The target was the glyoxalase-like domain-containing protein from Nocardioides.

Target sequence: MRPRPATWPDGTRSQVDQVCLDLPPQVYDAELAFWQHLTGWDLRSLEEPEFARLLPPDGLPLRWLVQRLADPGDQVSAHLDLACDDRDAETARHVGLGARVVRVHDDWTVLTDPVGTPYCITDRAP

Starting nanobody (VHH), numbered sequentially along the chain: QVQLQESGGGLVQAGGSLRLSCAASGITISTFLLAWYRQTPGKQRERIAIIYNNDITNYVDSVKGRFTISRDDAKNTMYLQMNSLIPEDTAVYYCNLLIYLGGKFLSFWGRGTQVTVSS

Backbone model:
């Protein structure tokens, strides 16, 4: 069961949603299989072919997204995704707290925290 | 108090260009998120362009490649350069300043300026 989202002064909500493992294409299949076998969790493919989800047992409030990166030269990394009702309002809140916008995509925005740690906010409902 | 004054609207033929300005007084724009909205009668206001306090920008698809948002913090003014205008761009254009500060959202709006694109 997911934790209750926070509600902010404008009435919008957000919460920490998932961890995303970012894998260059040449290691993606092998690494996905490694984590699937290590955890014993089921794997679900998403409509977007570059994403897959490891599904924890019921009651574990951990969502684990795995993303195949496009560029073979990219490094392996992991980042947090935050879900929110209104991505514009959420971005304004994060910037006011010291985050910096890095890139805006149609369905998500990449930010860094004050020390440069990348994370995303997405249009997924909290 | 805070005042936002839009200018640069008017009537223009399709294919033409306009540059909108939004001059702020009573507030310093440098830390705000700055946006342009537009509204046609019977529809809700649409955010069409935004510029963040680190100059990253974003646009809705309908204006991407044709419109450019910018700001000049020294003049306390933001701009919208509108090129290759089409009749569907006819609307009232509003500037908006937004910040999250002290646990609250602060938002300021201009009065709007009419842009009419004739075919």
């Amino acid at each position: 069961m997911r934790p209750r989202p926070a509600t902010w002064p404008d009435g919008t909500r957000s919460q920490v949603d998932q961890v995303c493992l970012d894998l260059p294409p040449q290691v993606y299949d092998a690494e996905l299989a490694f984590w699937q076998h290590l955890t014993g969790w089921d794997l679900r493919s998403l409509e977007e072919p570059e994403f897959a989800r490891l599904l924890p047992p019921d009651g574990l409030p951990l969502r684990w997204l795995v993303q195949r990166l496009a560029d073979p030269g990219d490094q392996v990394s992991a980042h947090l995704d935050l879900a929110c009702d209104d991505r514009d309002a959420e971005t304004a809140r994060h910037v006011g707290l010291g985050a910096r916008v890095v890139r805006v995509h149609d369905d998500w925005t990449v930010l860094t925290d004050p020390v440069g740690t990348p994370y995303c906010i997405t249009d997924r409902a909290p | 108090q805070v005042q936002l004054q839009e200018s640069g609207g008017g009537l223009v033929q399709a294919g033409g260009s306009l540059r909108l300005s939004c001059a702020a007084s009573g507030i310093t724009i440098s830390t705000f998120l700055l946006a342009w909205y537009r509204q046609t009668p019977g529809k809700q206001r649409e955010r069409i362009a935004i510029i963040y306090n680190n100059d990253i920008t974003n646009y809705v698809d309908s204006v991407k490649g044709r419109f450019t948002i910018s700001r000049d913090d020294a003049k306390n003014t933001m701009y919208l350069q509108m090129n290759s205008l089409i009749p569907e761009d006819t609307a009232v254009y509003y500037c908006n300043l937004l910040i999250y500060l002290g646990g609250k959202f602060l938002s300021f709006w201009g009065r709007g300026t009419q842009v009419t694109v004739s075919s």

All structures and binding effects described here came from model predictions, and none should be taken as an experimental result.

The first variant was Tyr100Thr, in the binder's CDR3, where the tyrosine lay against Arg93 and Leu97 on a target helix. The prediction was that this may render the binder far less potent than the baseline, which was the starting design. No reliable bound structure emerged. Threonine is short and branched, so it probably could not reach the surface that the ring had covered.

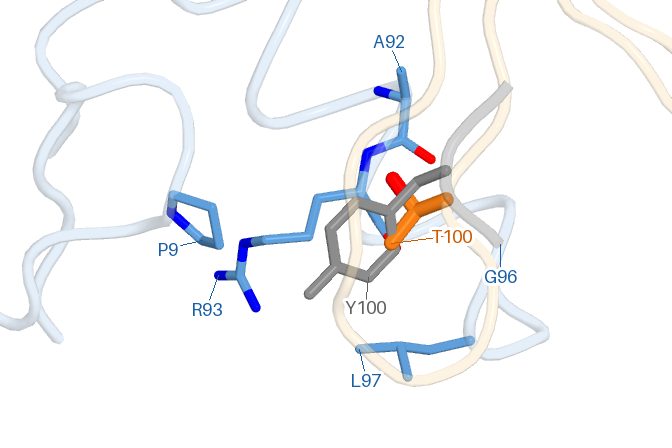
Tyr100Thr near target Arg93, Gly96 and Leu97, with the old side chain in gray, the new one in orange and target residues in blue. In every panel, a dashed line is a polar contact in that particular model; the text counts only contacts that most of the models share.

Next came Phe105Tyr, also in CDR3, replacing a ring that touched the target's Asp10, Ala89 and Arg93. Predicted binding dropped sharply, and the model could not place the binder with confidence. The only addition was a hydroxyl, which may have crowded the site or been buried without a hydrogen-bond partner.

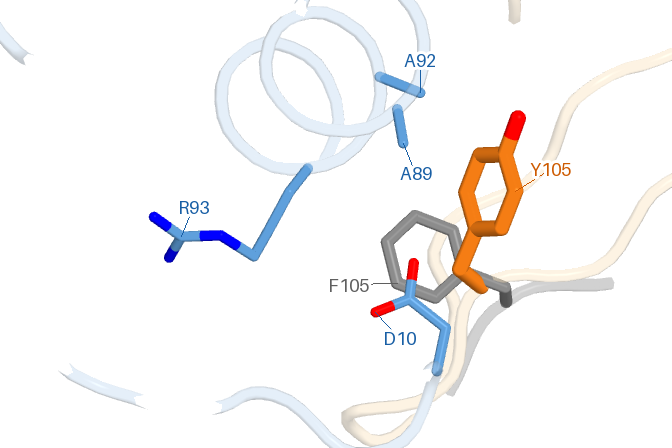
Phe105Tyr with target Asp10, Ala89, Ala92 and Arg93.

Ile56Leu and Asn58Asp went in together in CDR2. The isoleucine had rested on target Val101 and the asparagine on target Val104, both strand residues. Predicted affinity for the pair was badly compromised, with no dependable pose. Leucine's different branching could have spoiled the fit, or aspartate could have been unwelcome beside a valine and close to the target's acidic Asp106. The pairing left the cause open.

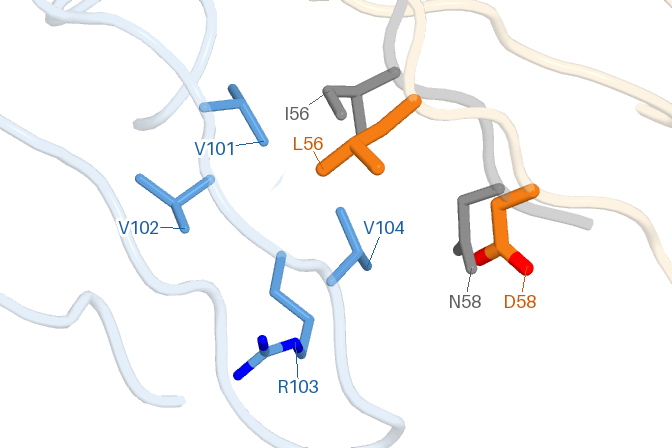
Ile56Leu and Asn58Asp with the target stretch from Val101 to Val104.

Another variant combined Asn58Arg, at that same contact with target Val104, and Gly103Tyr, at a CDR3 glycine that only grazed target Pro9. Against the target, this made for a much worse predicted binder, and no trustworthy complex was found. Both mutations added considerable bulk, and losing the glycine may also have restricted the loop's shape, so either could have been responsible.

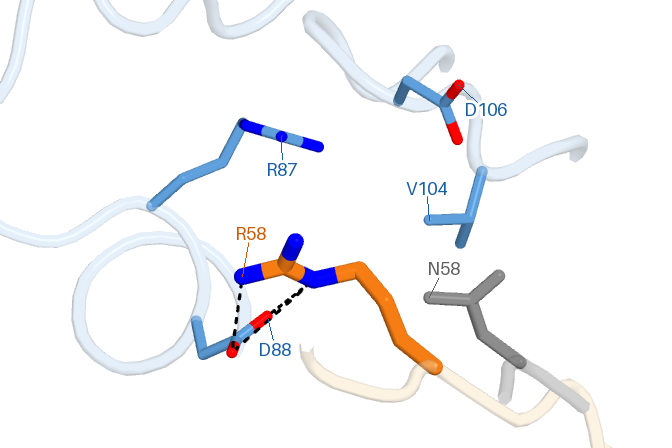
Asn58Arg with target Arg87, Asp88, Val104 and Asp106.

A single change was then made to the binder, Phe105Ile, at the ring that met target Asp10, Ala89 and Arg93. The predicted outcome was an improvement, and this became the baseline. Isoleucine kept the contacts with Asp10 and Ala89 and gave up Arg93, while the binder's Tyr100 gained contact with target Gly96. A smaller nonpolar side chain may have let CDR3 settle more closely on the helix, which would also fit the poor showing of the larger tyrosine.

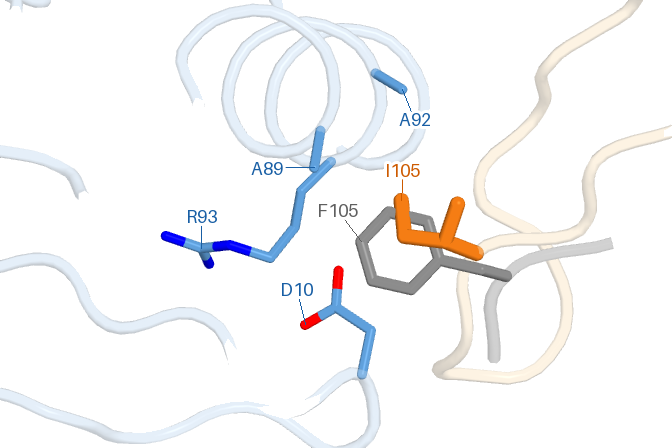
Phe105Ile with target Asp10, Ala89, Ala92 and Arg93.

On that baseline, Leu98Pro replaced a CDR3 leucine that sat against target Asp88 and Ala92. What it did in the model was lower affinity severely, leaving no convincing pose. Proline lacks both leucine's reach and a backbone NH, so it likely removed packing and distorted the base of the loop at once.

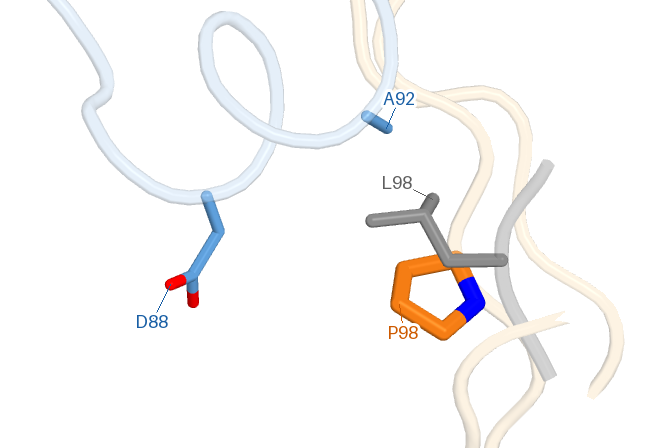
Leu98Pro, laid onto the earlier design's pose, with target Asp88 and Ala92.

Leu33Pro made the same substitution in CDR1, where the leucine touched target Ala92 and Val95. By the model's estimate, it may leave the binder far less potent than the baseline. The binding mode became uncertain. Proline was probably a poor cover for this small hydrophobic patch and may have disturbed the binder's own backbone too.

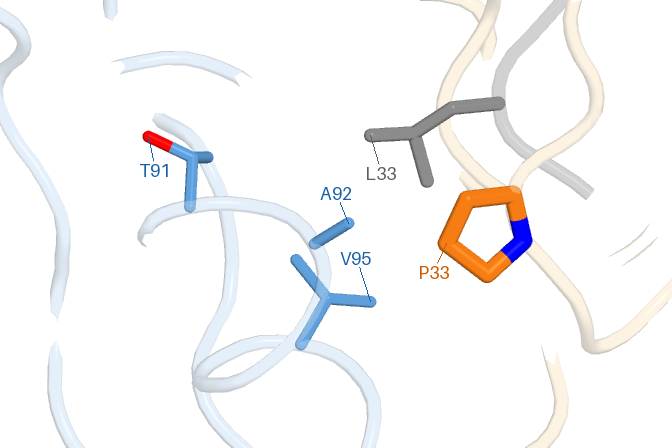
Leu33Pro with target Thr91, Ala92 and Val95.

Leu33Lys was tried with Tyr100Phe. The leucine had covered target Ala92 and Val95, and the tyrosine by then spanned Ala92, Arg93, Gly96 and Leu97. Binding fell steeply, per the model, and no pose was credible. Putting a lysine charge against nonpolar residues seemed the likelier problem, although a cost from losing the tyrosine hydroxyl could not be excluded.

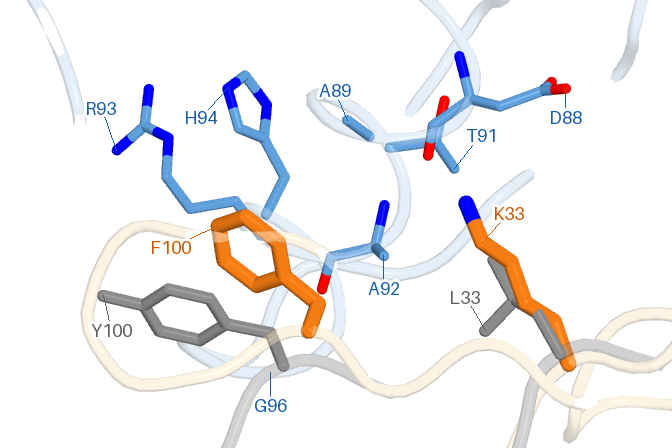
Leu33Lys and Tyr100Phe, laid onto the earlier design's pose, with target residues including Thr91, Ala92, Arg93 and Gly96.

Tyr100Trp and Ile105Thr changed two CDR3 contacts, the tyrosine lying along the target helix from Ala92 to Leu97 and the isoleucine touching target Asp10 and Ala89. Predicted affinity was essentially unaltered, so the baseline stayed. Tryptophan retained Arg93 and Gly96, threonine retained only Ala89, and the binder's Lys104 picked up target Pro9. A broad ring at 100 and a small branched residue at 105 apparently preserved enough of the fit, though a gain from one might have masked a loss from the other.

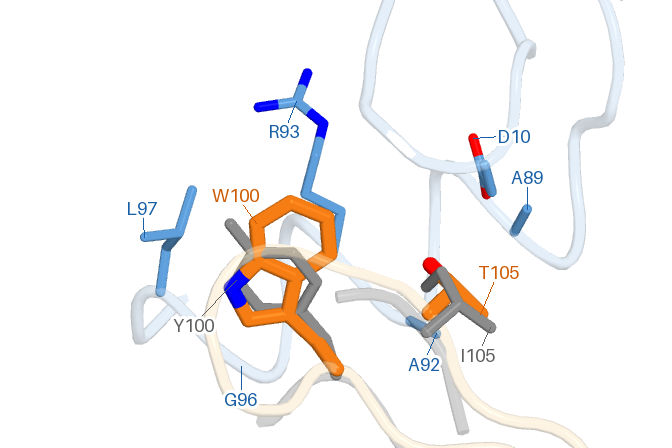
Tyr100Trp and Ile105Thr with target Asp10, Ala89, Arg93 and Gly96.

Leu98Tyr came paired with Tyr100Val. The leucine had contacted target Asp88 and Ala92, and the tyrosine had contacted Ala92, Arg93, Gly96 and Leu97. Together they made for a far worse binder in the prediction, without a well-defined complex. Valine resembled the threonine tried earlier at 100 and probably fell short in the same way, but a bulky ring at 98 could also have crowded the helix.

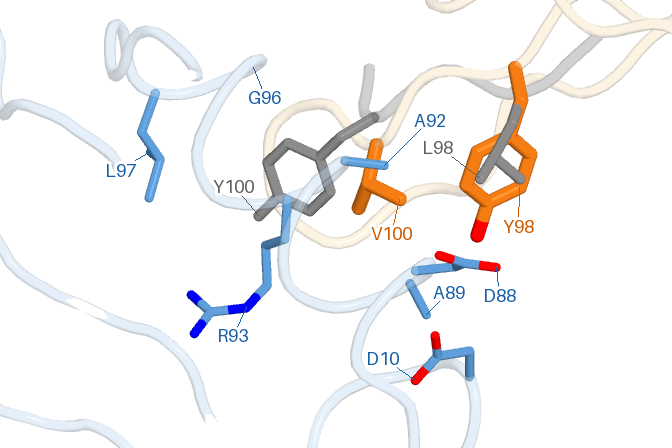
Leu98Tyr and Tyr100Val with target residues including Asp88, Ala92, Arg93 and Leu97.

Two mutations were then made in separate loops: Leu33Ile, at the contact with target Ala92 and Val95, and Asn58Gly, at the contact with target Val104. The computed result was an improvement, and both were carried into the new baseline. Ile33 kept only Ala92, Gly58 scarcely reached Val104, and the binder's Tyr52 lost Val104 as well. In exchange, the binder's Ile56 gained target Val102, and its framework Lys64 formed a salt bridge with target Asp106. Removing the side chain at 58 may have allowed a small shift along the strand, but neither mutation was tested alone, so the credit belonged to the pair.

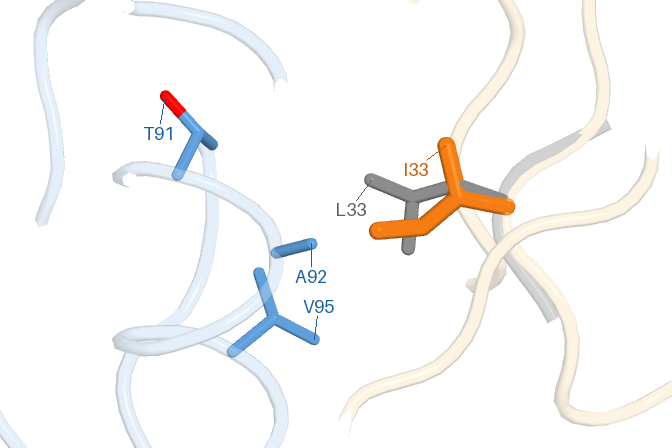
Leu33Ile with target Thr91, Ala92 and Val95.

The following variant carried Tyr52Phe and Gly58Asp in CDR2. The tyrosine had packed against target Thr91 and Val101, while the glycine merely brushed target Val104. Here the effect was a large reduction in predicted affinity. Phe52 kept both contacts, and both new residues touched Val104. However, the binder's Ile56 lost Val102, and the salt bridge from its Lys64 to target Asp106 disappeared. The binder's Asp61 also moved away from Asp106, but relief of that repulsion evidently did not compensate. Aspartate at 58 may have pushed this acidic edge of the target away, though the missing hydroxyl at 52 could have mattered too.

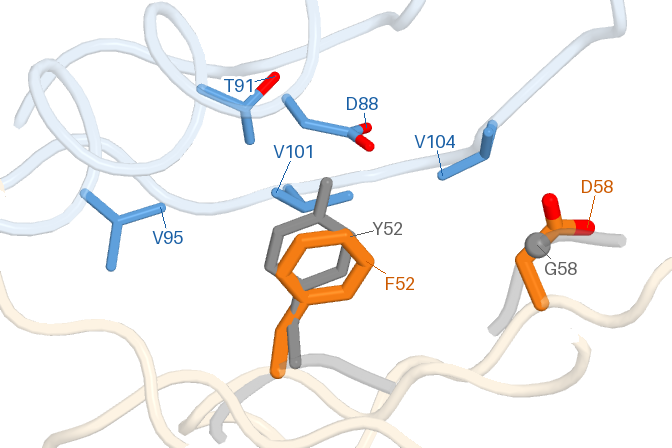
Tyr52Phe and Gly58Asp with target Thr91, Val101 and Val104.

Ile56Val shortened the side chain on target Val101 and Val102, and it came with Ile99Arg at a CDR3 position that had no consistent target contact. The model suggested that these may leave the binder about as potent as the baseline, which was retained. Val56 held both contacts, and Arg99 stayed off the target. Valine shares isoleucine's branching next to the backbone, which was probably enough to maintain the packing.

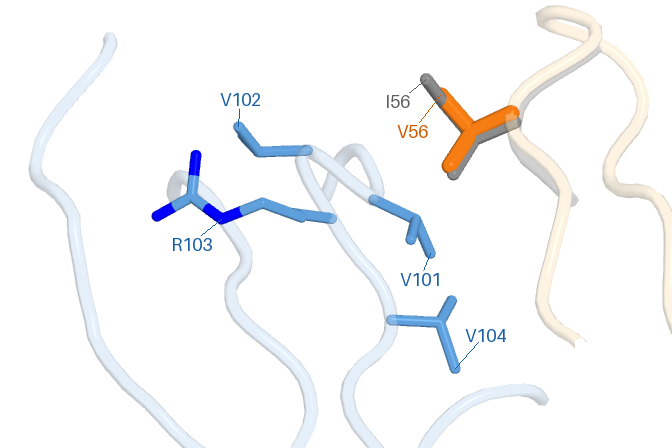
Ile56Val with target Val101, Val102, Arg103 and Val104.

Ile56Val, at that same two-valine contact, was also tried with Leu101Ala, at another CDR3 residue that made no regular contact with the target. Binding held steady, per the model, and neither mutation was kept. Val56 again touched target Val101 and Val102, and the binder's Ala101 remained uninvolved. Similar results with two different partners suggested that isoleucine's extra carbon contributed little.

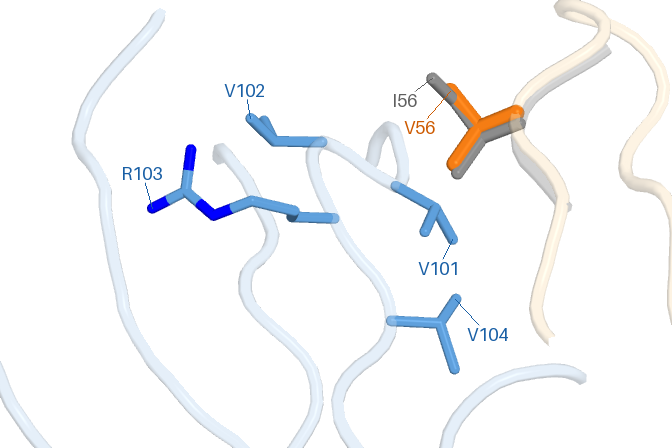
Ile56Val beside the target segment from Val101 to Val104.

Ile33Tyr changed the CDR1 residue that now rested on target Ala92 alone. Its predicted affinity was heavily compromised, and the model gave no firm placement. The space against the helix was probably too tight for a ring. Alongside the proline and lysine variants, this pointed to a need for a medium-sized aliphatic side chain.

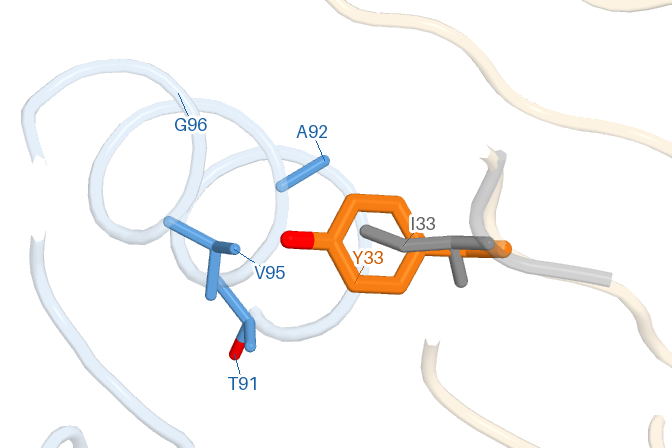
Ile33Tyr with target Thr91, Ala92, Val95 and Gly96.

Tyr52Asn replaced the ring that bridged Thr91 on the target's helix and Val101 on its strand. This made for a far weaker predicted binder, with no reliable bound arrangement. A short polar amide probably could not fill the space between the two or shield the valine from water.

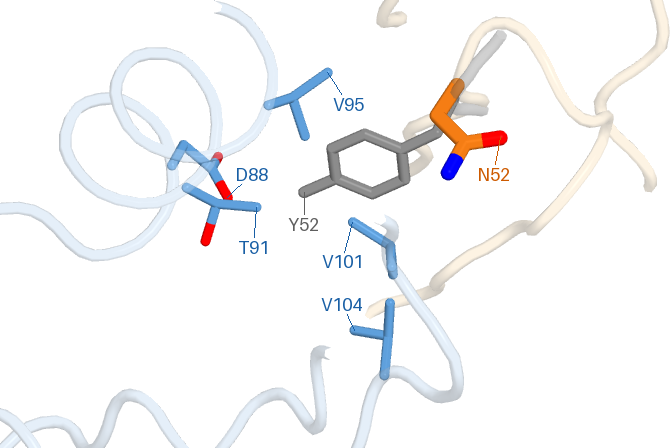
Tyr52Asn, laid onto the earlier design's pose, with target Thr91, Val95, Val101 and Val104.

Ile56Tyr was combined with Ile105Thr. The first isoleucine had packed against target Val101 and Val102, while the second by then only skimmed Asp10, Ala89, Ala92 and Arg93. The predicted outcome was a steep decline, and no confident complex resulted. Threonine at 105 had been tolerated in an earlier pairing, so crowding of the strand by Tyr56 was the more plausible cause, though it was not isolated.

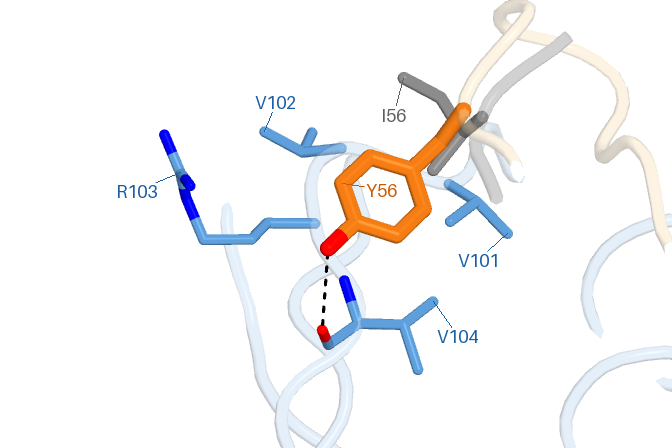
Ile56Tyr with target Val101, Val102, Arg103 and Val104.

The best design overall carried Leu33Ile, Asn58Gly and Phe105Ile. It was predicted to bind far better than the starting nanobody, although confidence in its modelled interface was only moderate.

Final sequence: QVQLQESGGGLVQAGGSLRLSCAASGITISTFILAWYRQTPGKQRERIAIIYNNDITGYVDSVKGRFTISRDDAKNTMYLQMNSLIPEDTAVYYCNLLIYLGGKILSFWGRGTQVTVSS

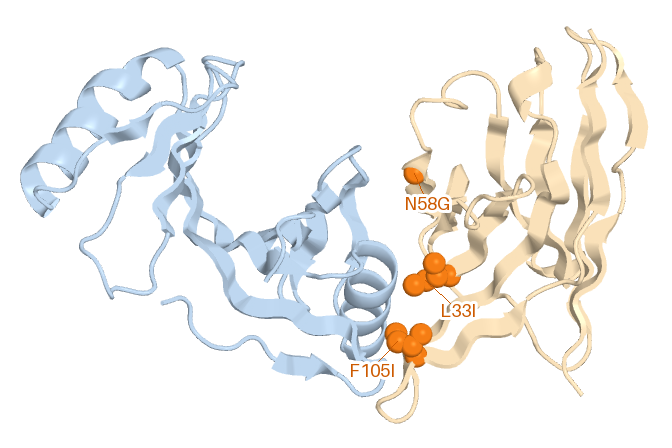
The final complex, with the target in pale blue, the binder in pale orange and the side chains that differ from the start as orange spheres.

Taken together, the predictions favored close, mostly nonpolar packing on the target's helix from Asp88 to Leu97 and its strand around Val101. On the helix, that meant medium aliphatic binder residues against Ala92 (Ile33 and Leu98) and a large aromatic at 100 across Arg93, Gly96 and Leu97. Position 105 did better with isoleucine than with either ring tested. Toward the strand, the favored binder residues were tyrosine at 52, isoleucine or valine at 56 and, in combination with Ile33, glycine at 58.

The polar links ran from binder Arg47 to target Asp88, from binder Lys64 to target Asp106, and from binder Asn54 to the backbone of target Val101. None of those three binder residues was mutated, so their importance remained untested, as did the possible repulsion between binder Asp61 and target Asp106. Binder positions 99 and 101 appeared permissive.

The predictions argued most directly against proline at 33 or 98, tyrosine at 33 or 105, and small polar replacements for the rings at 52 and 100. On the weaker evidence of paired mutations, they also disfavored charge at 33 or 58 and extra bulk at 56 or 98.